Designing a nanobody against a Methanocorpusculaceae protein adenylyltransferase

The target is a protein adenylyltransferase from Methanocorpusculaceae, or possibly one domain of it: MSIRQTVLETLEHEYPYLQERFGLVQLRLFGSVSRGEDSEESDIDLLYIFKPEYETYQNLFALHEYLTELFGRKVDLVSEEWSGERFLSVVLQDAVTCSAGGMA

The binder starts as this nanobody: QVQLVESGGGLVQAGGSLRLSCAASGSISNVYATGWYRQAPGKQRELVAAINRGGSTEYADSVKGRFTISRDNAKNTVYLQMNSLKPGDTAVYYCNLAQTVNPKLQFYWGQGTQVTVSS

Co-folded model of the target and the binder:
Amino acid sequence: MSIRQTVLETLEHEYPYLQERFGLVQLRLFGSVSRGEDSEESDIDLLYIFKPEYETYQNLFALHEYLTELFGRKVDLVSEEWSGERFLSVVLQDAVTCSAGGMA
Amino acid sequence: QVQLVESGGGLVQAGGSLRLSCAASGSISNVYATGWYRQAPGKQRELVAAINRGGSTEYADSVKGRFTISRDNAKNTVYLQMNSLKPGDTAVYYCNLAQTVNPKLQFYWGQGTQVTVSS
């Protein structure tokens, strides 16, 4: 059974806090969970963008630890700003973007 | 896949100096950052210093002005110069490496090296 809806609901409730604490400009769910094609072994794949002043090793590590604890499974973080154009063109087709007013 | 080997720890008197090294080997590709965390008995692990891909550094407030992180890219080695050591610096020091493995961020830890500062 897919965890897609649970992950989306959790992200919707948590995003204002994540944005404030970690300085996120953007957070998007992608990969098998975003498509509802996940298994019990699937990681949660997220694309991120930080505000410039939050682009630090300590902040990235802290975000990773927080999200891993929050979801109770492996989270893979991918920098949207450092990703290649071809990779992004594929994954953004099915990505779900967090916003202050919900998920899109 | 990536191995981190710390060295340079030991026992030193307060006011003394130590230099830690962290040598990385294995499947190293697009390193995001390398750094040092420490953990004293009964305390949470805390960042000490880090150096990122572009050479920018981060330091814990408690070590600023006393510790200096540096990098030798040719040797895949990061150093921590620790001066004016205090008993409160006593801890196990862990090397940590973060790299992008197409395109996912991966974190690797060393086994740790003990630093003990006697009064």
């Amino acid at each position: 059974m897919s965890i897609r809806q649970t992950v989306l609901e959790t992200l919707e409730h948590e995003y204002p806090y994540l944005q404030e604490r970690f300085g996120l400009v953007q957070l998007r769910l992608f990969g098998s969970v975003s498509r509802g094609e996940d298994s019990e072994e699937s990681d949660i794949d997220l694309l991120y963008i930080f505000k410039p002043e939050y682009e630090t090793y300590q902040n990235l590590f802290a975000l990773h630890e927080y999200l891993t604890e929050l979801f109770g499974r492996k989270v893979d973080l991918v920098s949207e700003e450092w990703s290649g154009e071809r990779f992004l063109s594929v994954v953004l087709q099915d990505a779900v973007t967090c916003s202050a007013g919900g998920m899109a | 896949q990536v191995q981190l080997v710390e060295s340079g720890g030991g026992l030193v008197q307060a006011g003394g100096s130590l230099r830690l090294s962290c040598a990385a080997s294995g499947s190293i590709s697009n390193v995001y950052a390398t750094g040092w965390y420490r953990q004293a008995p009964g305390k949470q692990r805390e960042l000490v210093a880090a150096i990122n891909r572009g050479g920018s550094t981060e330091y814990a407030d408690s070590v600023k002005g006393r510790f200096t992180i540096s990098r030798d890219n040719a040797k895949n080695t990061v150093y921590l110069q620790m001066n004016s050591l205090k008993p409160g610096d006593t801890a196990v020091y862990y090397c940590n490496l973060a790299q992008t493995v197409n395109p996912k961020l991966q974190f690797y830890w060393g086994q740790g090296t003990q630093v003990t500062v006697s009064s």

Residues are numbered sequentially along each chain, without an antibody numbering scheme. The structures and outcomes here are all computed rather than measured, so read every effect on binding as a prediction.

At the starting site, a target helix presents Y57, L60, F61 and H64 to the nanobody's framework and its three binding loops, CDR1 to CDR3. CDR3 also runs along a target strand containing D76, L77 and V78. Each variant is compared with the working design, the best one so far.

Problem: Should I28T, in CDR1, be considered a gain-of-binding variant?

Solution: No, predicted binding is about the same, and the starting design stays. Neither isoleucine nor threonine makes lasting contact with the target. A salt bridge appears between binder R45 and target E65, without evident benefit.

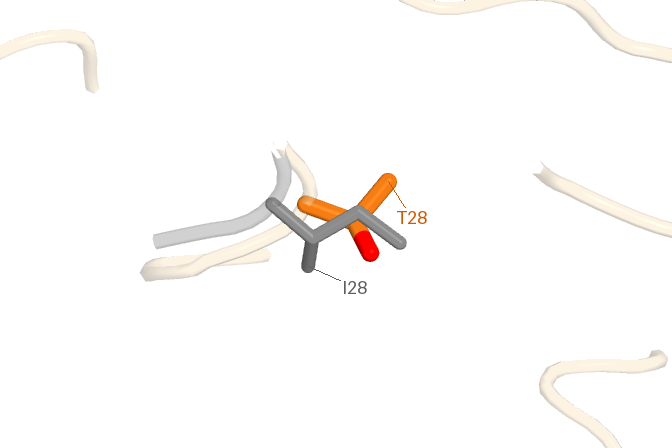
I28T has no target residue near enough to draw; close-ups show old side chains in gray, new ones in orange and target residues in blue. In every panel, a dashed line is a polar contact in that particular model; the text follows the consensus of the predictions, so the two can differ.

Problem: Would the CDR3 variant L105I outcompete the working design for the target?

Solution: Yes, it is predicted to, and L105I is carried forward. Isoleucine keeps leucine's contact with target L60 and its backbone hydrogen bond to L77, while adding packing against Y48 and L77. Its shape probably suits this hydrophobic patch better.

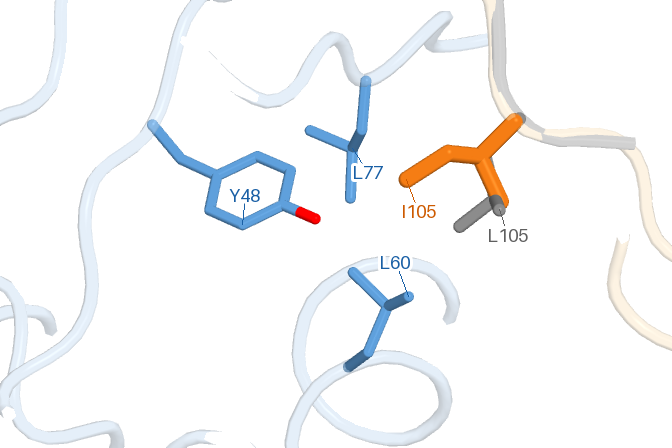
L105I with target Y48, L60 and L77.

Problem: What would you expect P103Y, in CDR3, to do to the strength of binding, if anything?

Solution: The prediction is much stronger binding, so P103Y is kept. Proline touches target V78 and F87, and tyrosine reaches S83 as well. The broad aromatic ring plausibly covers more of this surface.

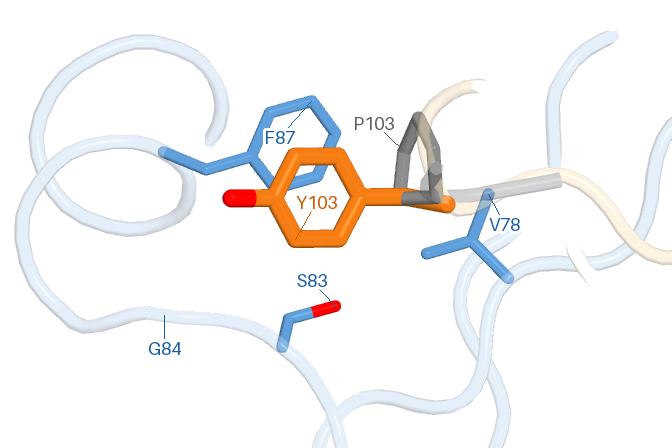
P103Y with target V78, S83, G84 and F87.

Problem: Is binding preserved, improved, or reduced following Y32W in CDR1 with I105D and F107Y in CDR3?

Solution: Greatly reduced in the model, so the variant is dropped. It cannot be placed reliably, leaving its contacts unknown. Putting charged aspartate where isoleucine meets target Y48 and L60 could be costly, but any of the replacements may contribute.

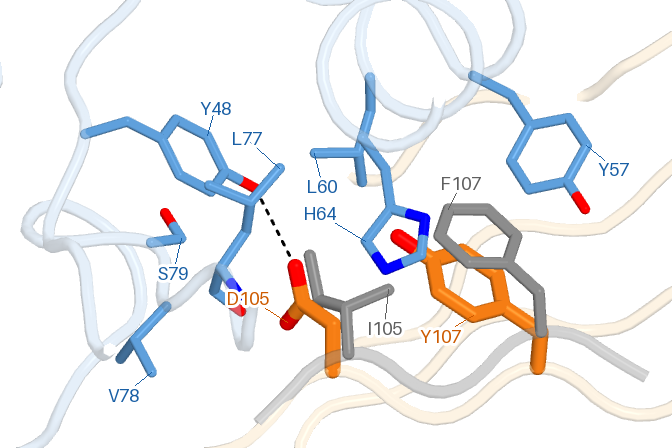
I105D and F107Y with target Y48, Y57, L60, H64 and L77.

Problem: Should V31I, in CDR1, count as a gain-of-binding variant?

Solution: No, its computed effect is neutral, and valine stays. Neither side chain steadily engages the target. Binder Y103 picks up a contact with target G84, to no clear advantage.

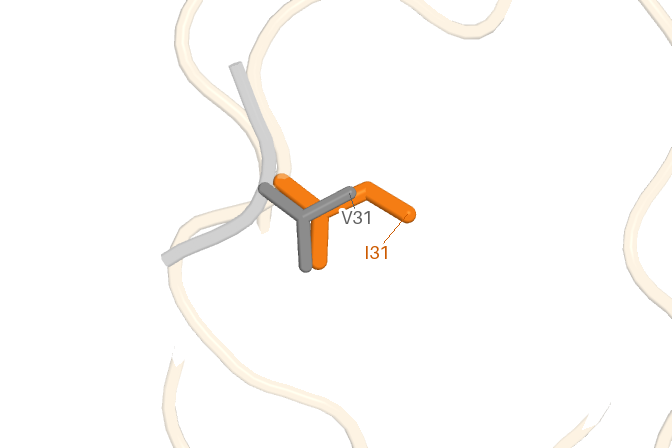
V31I, with no target residue close enough to show.

Problem: Would a variant combining Y32S, E58L and N96R, one in each CDR, outcompete the working design?

Solution: No, it is predicted to lose badly and is set aside. No dependable binding arrangement emerges. In the working design, binder Y32 hydrogen-bonds to target E55, binder E58 to the backbone of target Y57 and Q58, and binder N96 to target Y57. Disturbing these together may undo the fit around the helix.

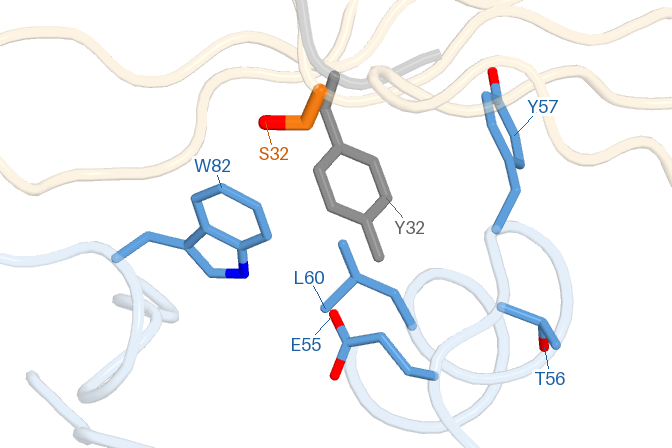
Y32S with target E55, Y57, L60 and W82.

Problem: What, if anything, would you expect Y103H to do to binding strength?

Solution: Probably nothing, according to the model, so tyrosine remains. Histidine keeps the contacts with target V78 and F87 but gives up S83. This suggests that a flat aromatic ring matters more than reaching the serine.

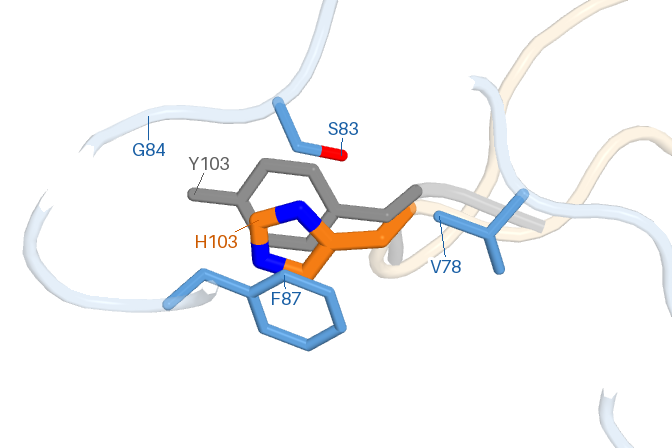
Y103H with target V78, S83, G84 and F87.

Problem: Is binding preserved, improved, or reduced following T34I in CDR1 with T100I and I105F in CDR3?

Solution: Predicted binding improves, and all three join the working design. Binder positions 34 and 100 have no persistent target contact before or after. Phenylalanine retains the backbone bond and the contacts with target Y48 and L60, and also rests against L77 and W82. Elsewhere, binder Y37 gains a hydrogen bond to target Y57, while binder Y32 loses its bond to target E55. This variant alone cannot apportion the credit.

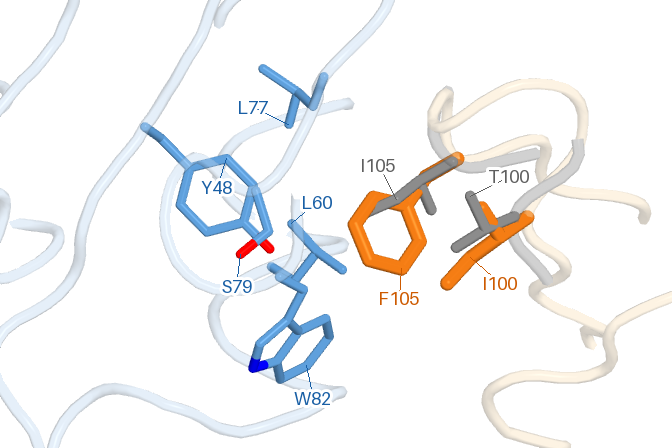
I105F and T100I with target Y48, L60, L77 and W82.

Problem: Should F107Y on its own be considered a gain-of-binding variant?

Solution: No, it loses much of its predicted binding, and phenylalanine stays. Tyrosine still meets target F61 and H64 but leaves L60, and the hydrogen bond from binder Y37 to target Y57 disappears. The added hydroxyl may be hard to accommodate here, shifting neighboring contacts.

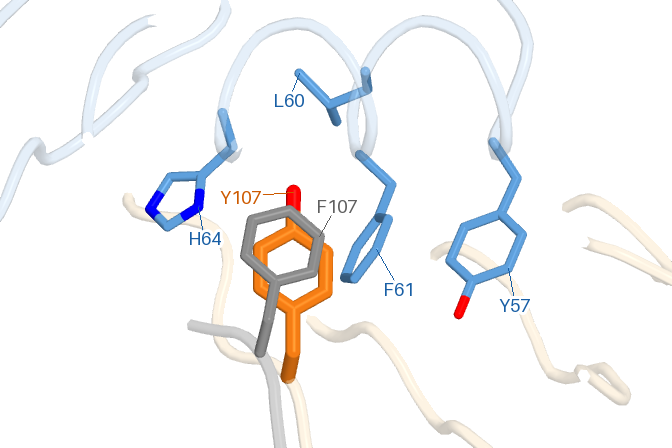
F107Y with target Y57, L60, F61 and H64.

Problem: Would the CDR2 variant A50I outcompete the working design?

Solution: No, it is expected to lose, so alanine is retained. Both side chains touch target Y57, but with isoleucine present, binder framework residues Y37 and L47 lose contact with that tyrosine. The extra bulk seems to crowd its pocket.

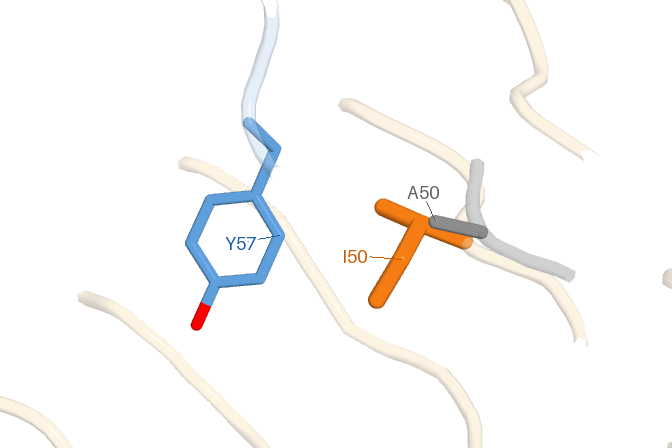
A50I with target Y57.

Problem: How would you expect S29A and Y32I in CDR1, together with Y103P, to affect binding?

Solution: They weaken predicted binding sharply and are discarded. The modeled complex is too uncertain to read. Binder S29 has no stable contact to lose, whereas both tyrosines lie against the target, so removing their rings is the likelier cause.

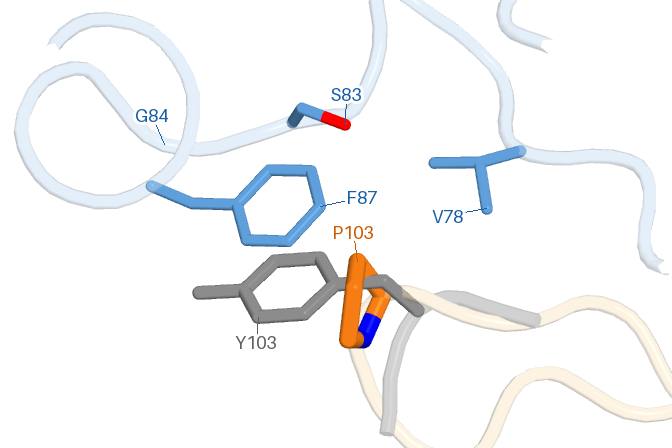
Y103P with target V78, S83, G84 and F87.

Problem: Is binding preserved, improved, or reduced following F105L?

Solution: Modeled binding is greatly reduced, and F105 stays. Leucine keeps the backbone bond and touches target L60 and L77, but no longer reaches Y48 or W82. Binder Y32 also loses contact with target W82. This replacement isolates position 105 and suggests that the larger ring is valuable for spanning the patch.

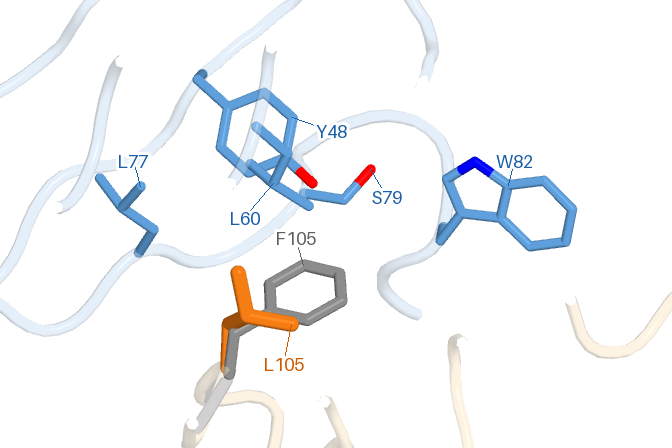
F105L with target Y48, L60, L77 and W82.

Problem: Should Y32L with N96Y and Q106E, both in CDR3, be considered a gain-of-binding variant?

Solution: No, a large loss is predicted, and none is adopted. The variant has no trustworthy placement. It replaces the ring at binder position 32 and the amides that hydrogen-bond to target Y57 and K74, so their separate effects remain unresolved.

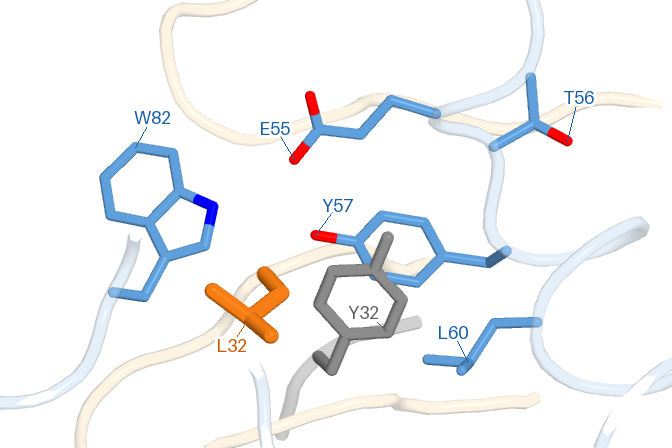
Y32L with target E55, Y57, L60 and W82.

Problem: Would the Y32K variant outcompete the working design for the target?

Solution: No, it is predicted to fall far behind and is not kept. Tyrosine nestles against target Y57, L60 and W82, while lysine finds no lasting partner. A flexible, charged chain is probably a poor substitute on this largely nonpolar surface.

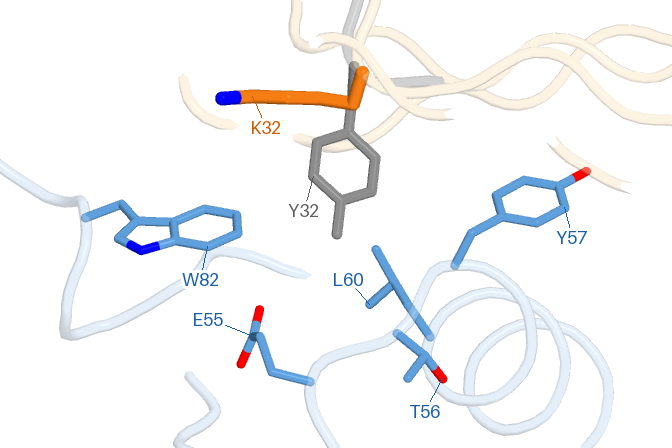
Y32K with target E55, Y57, L60 and W82.

Problem: What would you expect Y32F, Y103I and F107Y together to do to binding?

Solution: The model has them weakening it severely, so the working design stands. The new contacts cannot be assigned with confidence. F107Y is damaging alone and might suffice to explain this, leaving the other two replacements unjudged.

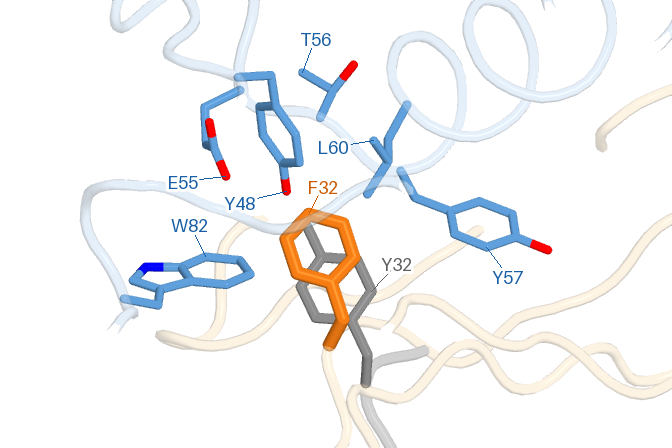
Y32F with target Y48, Y57, L60 and W82.

Problem: Is binding preserved, improved, or reduced following Y32L alone?

Solution: Greatly reduced, by prediction, and Y32 stays. With leucine replacing the ring that meets target Y57, L60 and W82, no convincing complex forms in the model. Hydrophobicity alone appears insufficient, and tyrosine's size or flat shape probably matters.

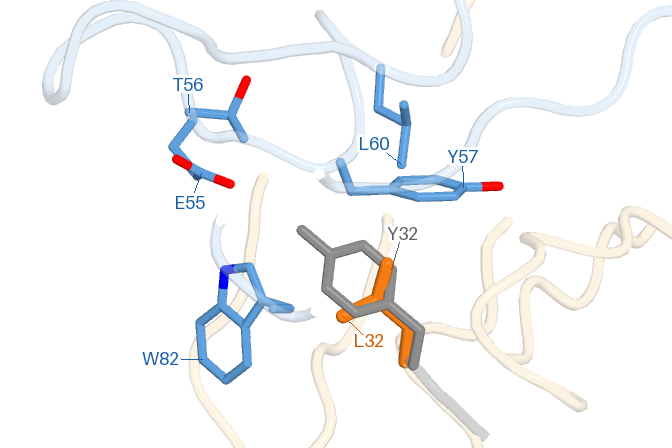
Y32L with target E55, Y57, L60 and W82.

The best design overall carries T34I, T100I, P103Y and L105F, has a confidently modeled interface, and is predicted to bind far better than the start: QVQLVESGGGLVQAGGSLRLSCAASGSISNVYAIGWYRQAPGKQRELVAAINRGGSTEYADSVKGRFTISRDNAKNTVYLQMNSLKPGDTAVYYCNLAQIVNYKFQFYWGQGTQVTVSS

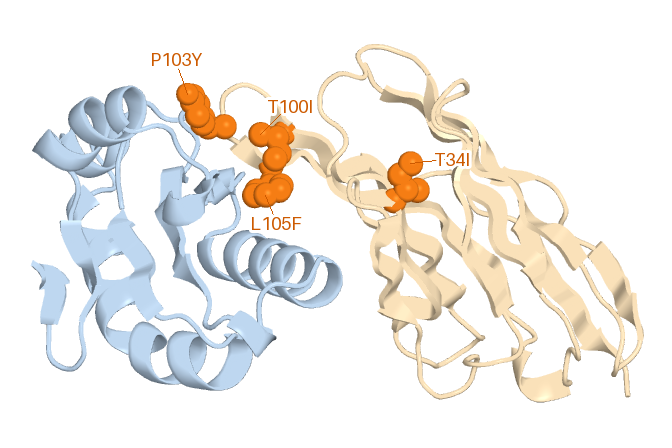
The final complex, with the target in pale blue, the binder in pale orange and side chains that differ from the start as orange spheres.

The predictions favor a binder that lays aromatic rings across this target's hydrophobic patches. Phenylalanine at binder position 105 spans target Y48, L60, L77 and W82. Tyrosine or histidine at 103 covers target V78 and F87. Tyrosine at 32 meets target Y57, L60 and W82, and phenylalanine at 107 meets target L60, F61 and H64.

They also favor preserving the pocket around target Y57, with a small A50 and hydrogen bonds from Y37, E58 and N96 on the binder. The salt bridges from binder K104 to target D45 and D76, and the backbone bond to target L77, persist in the final design, though their worth is not tested separately. The replacements to avoid are lysine or leucine at 32, isoleucine's bulk at 50, a return to leucine at 105 and an added hydroxyl at 107.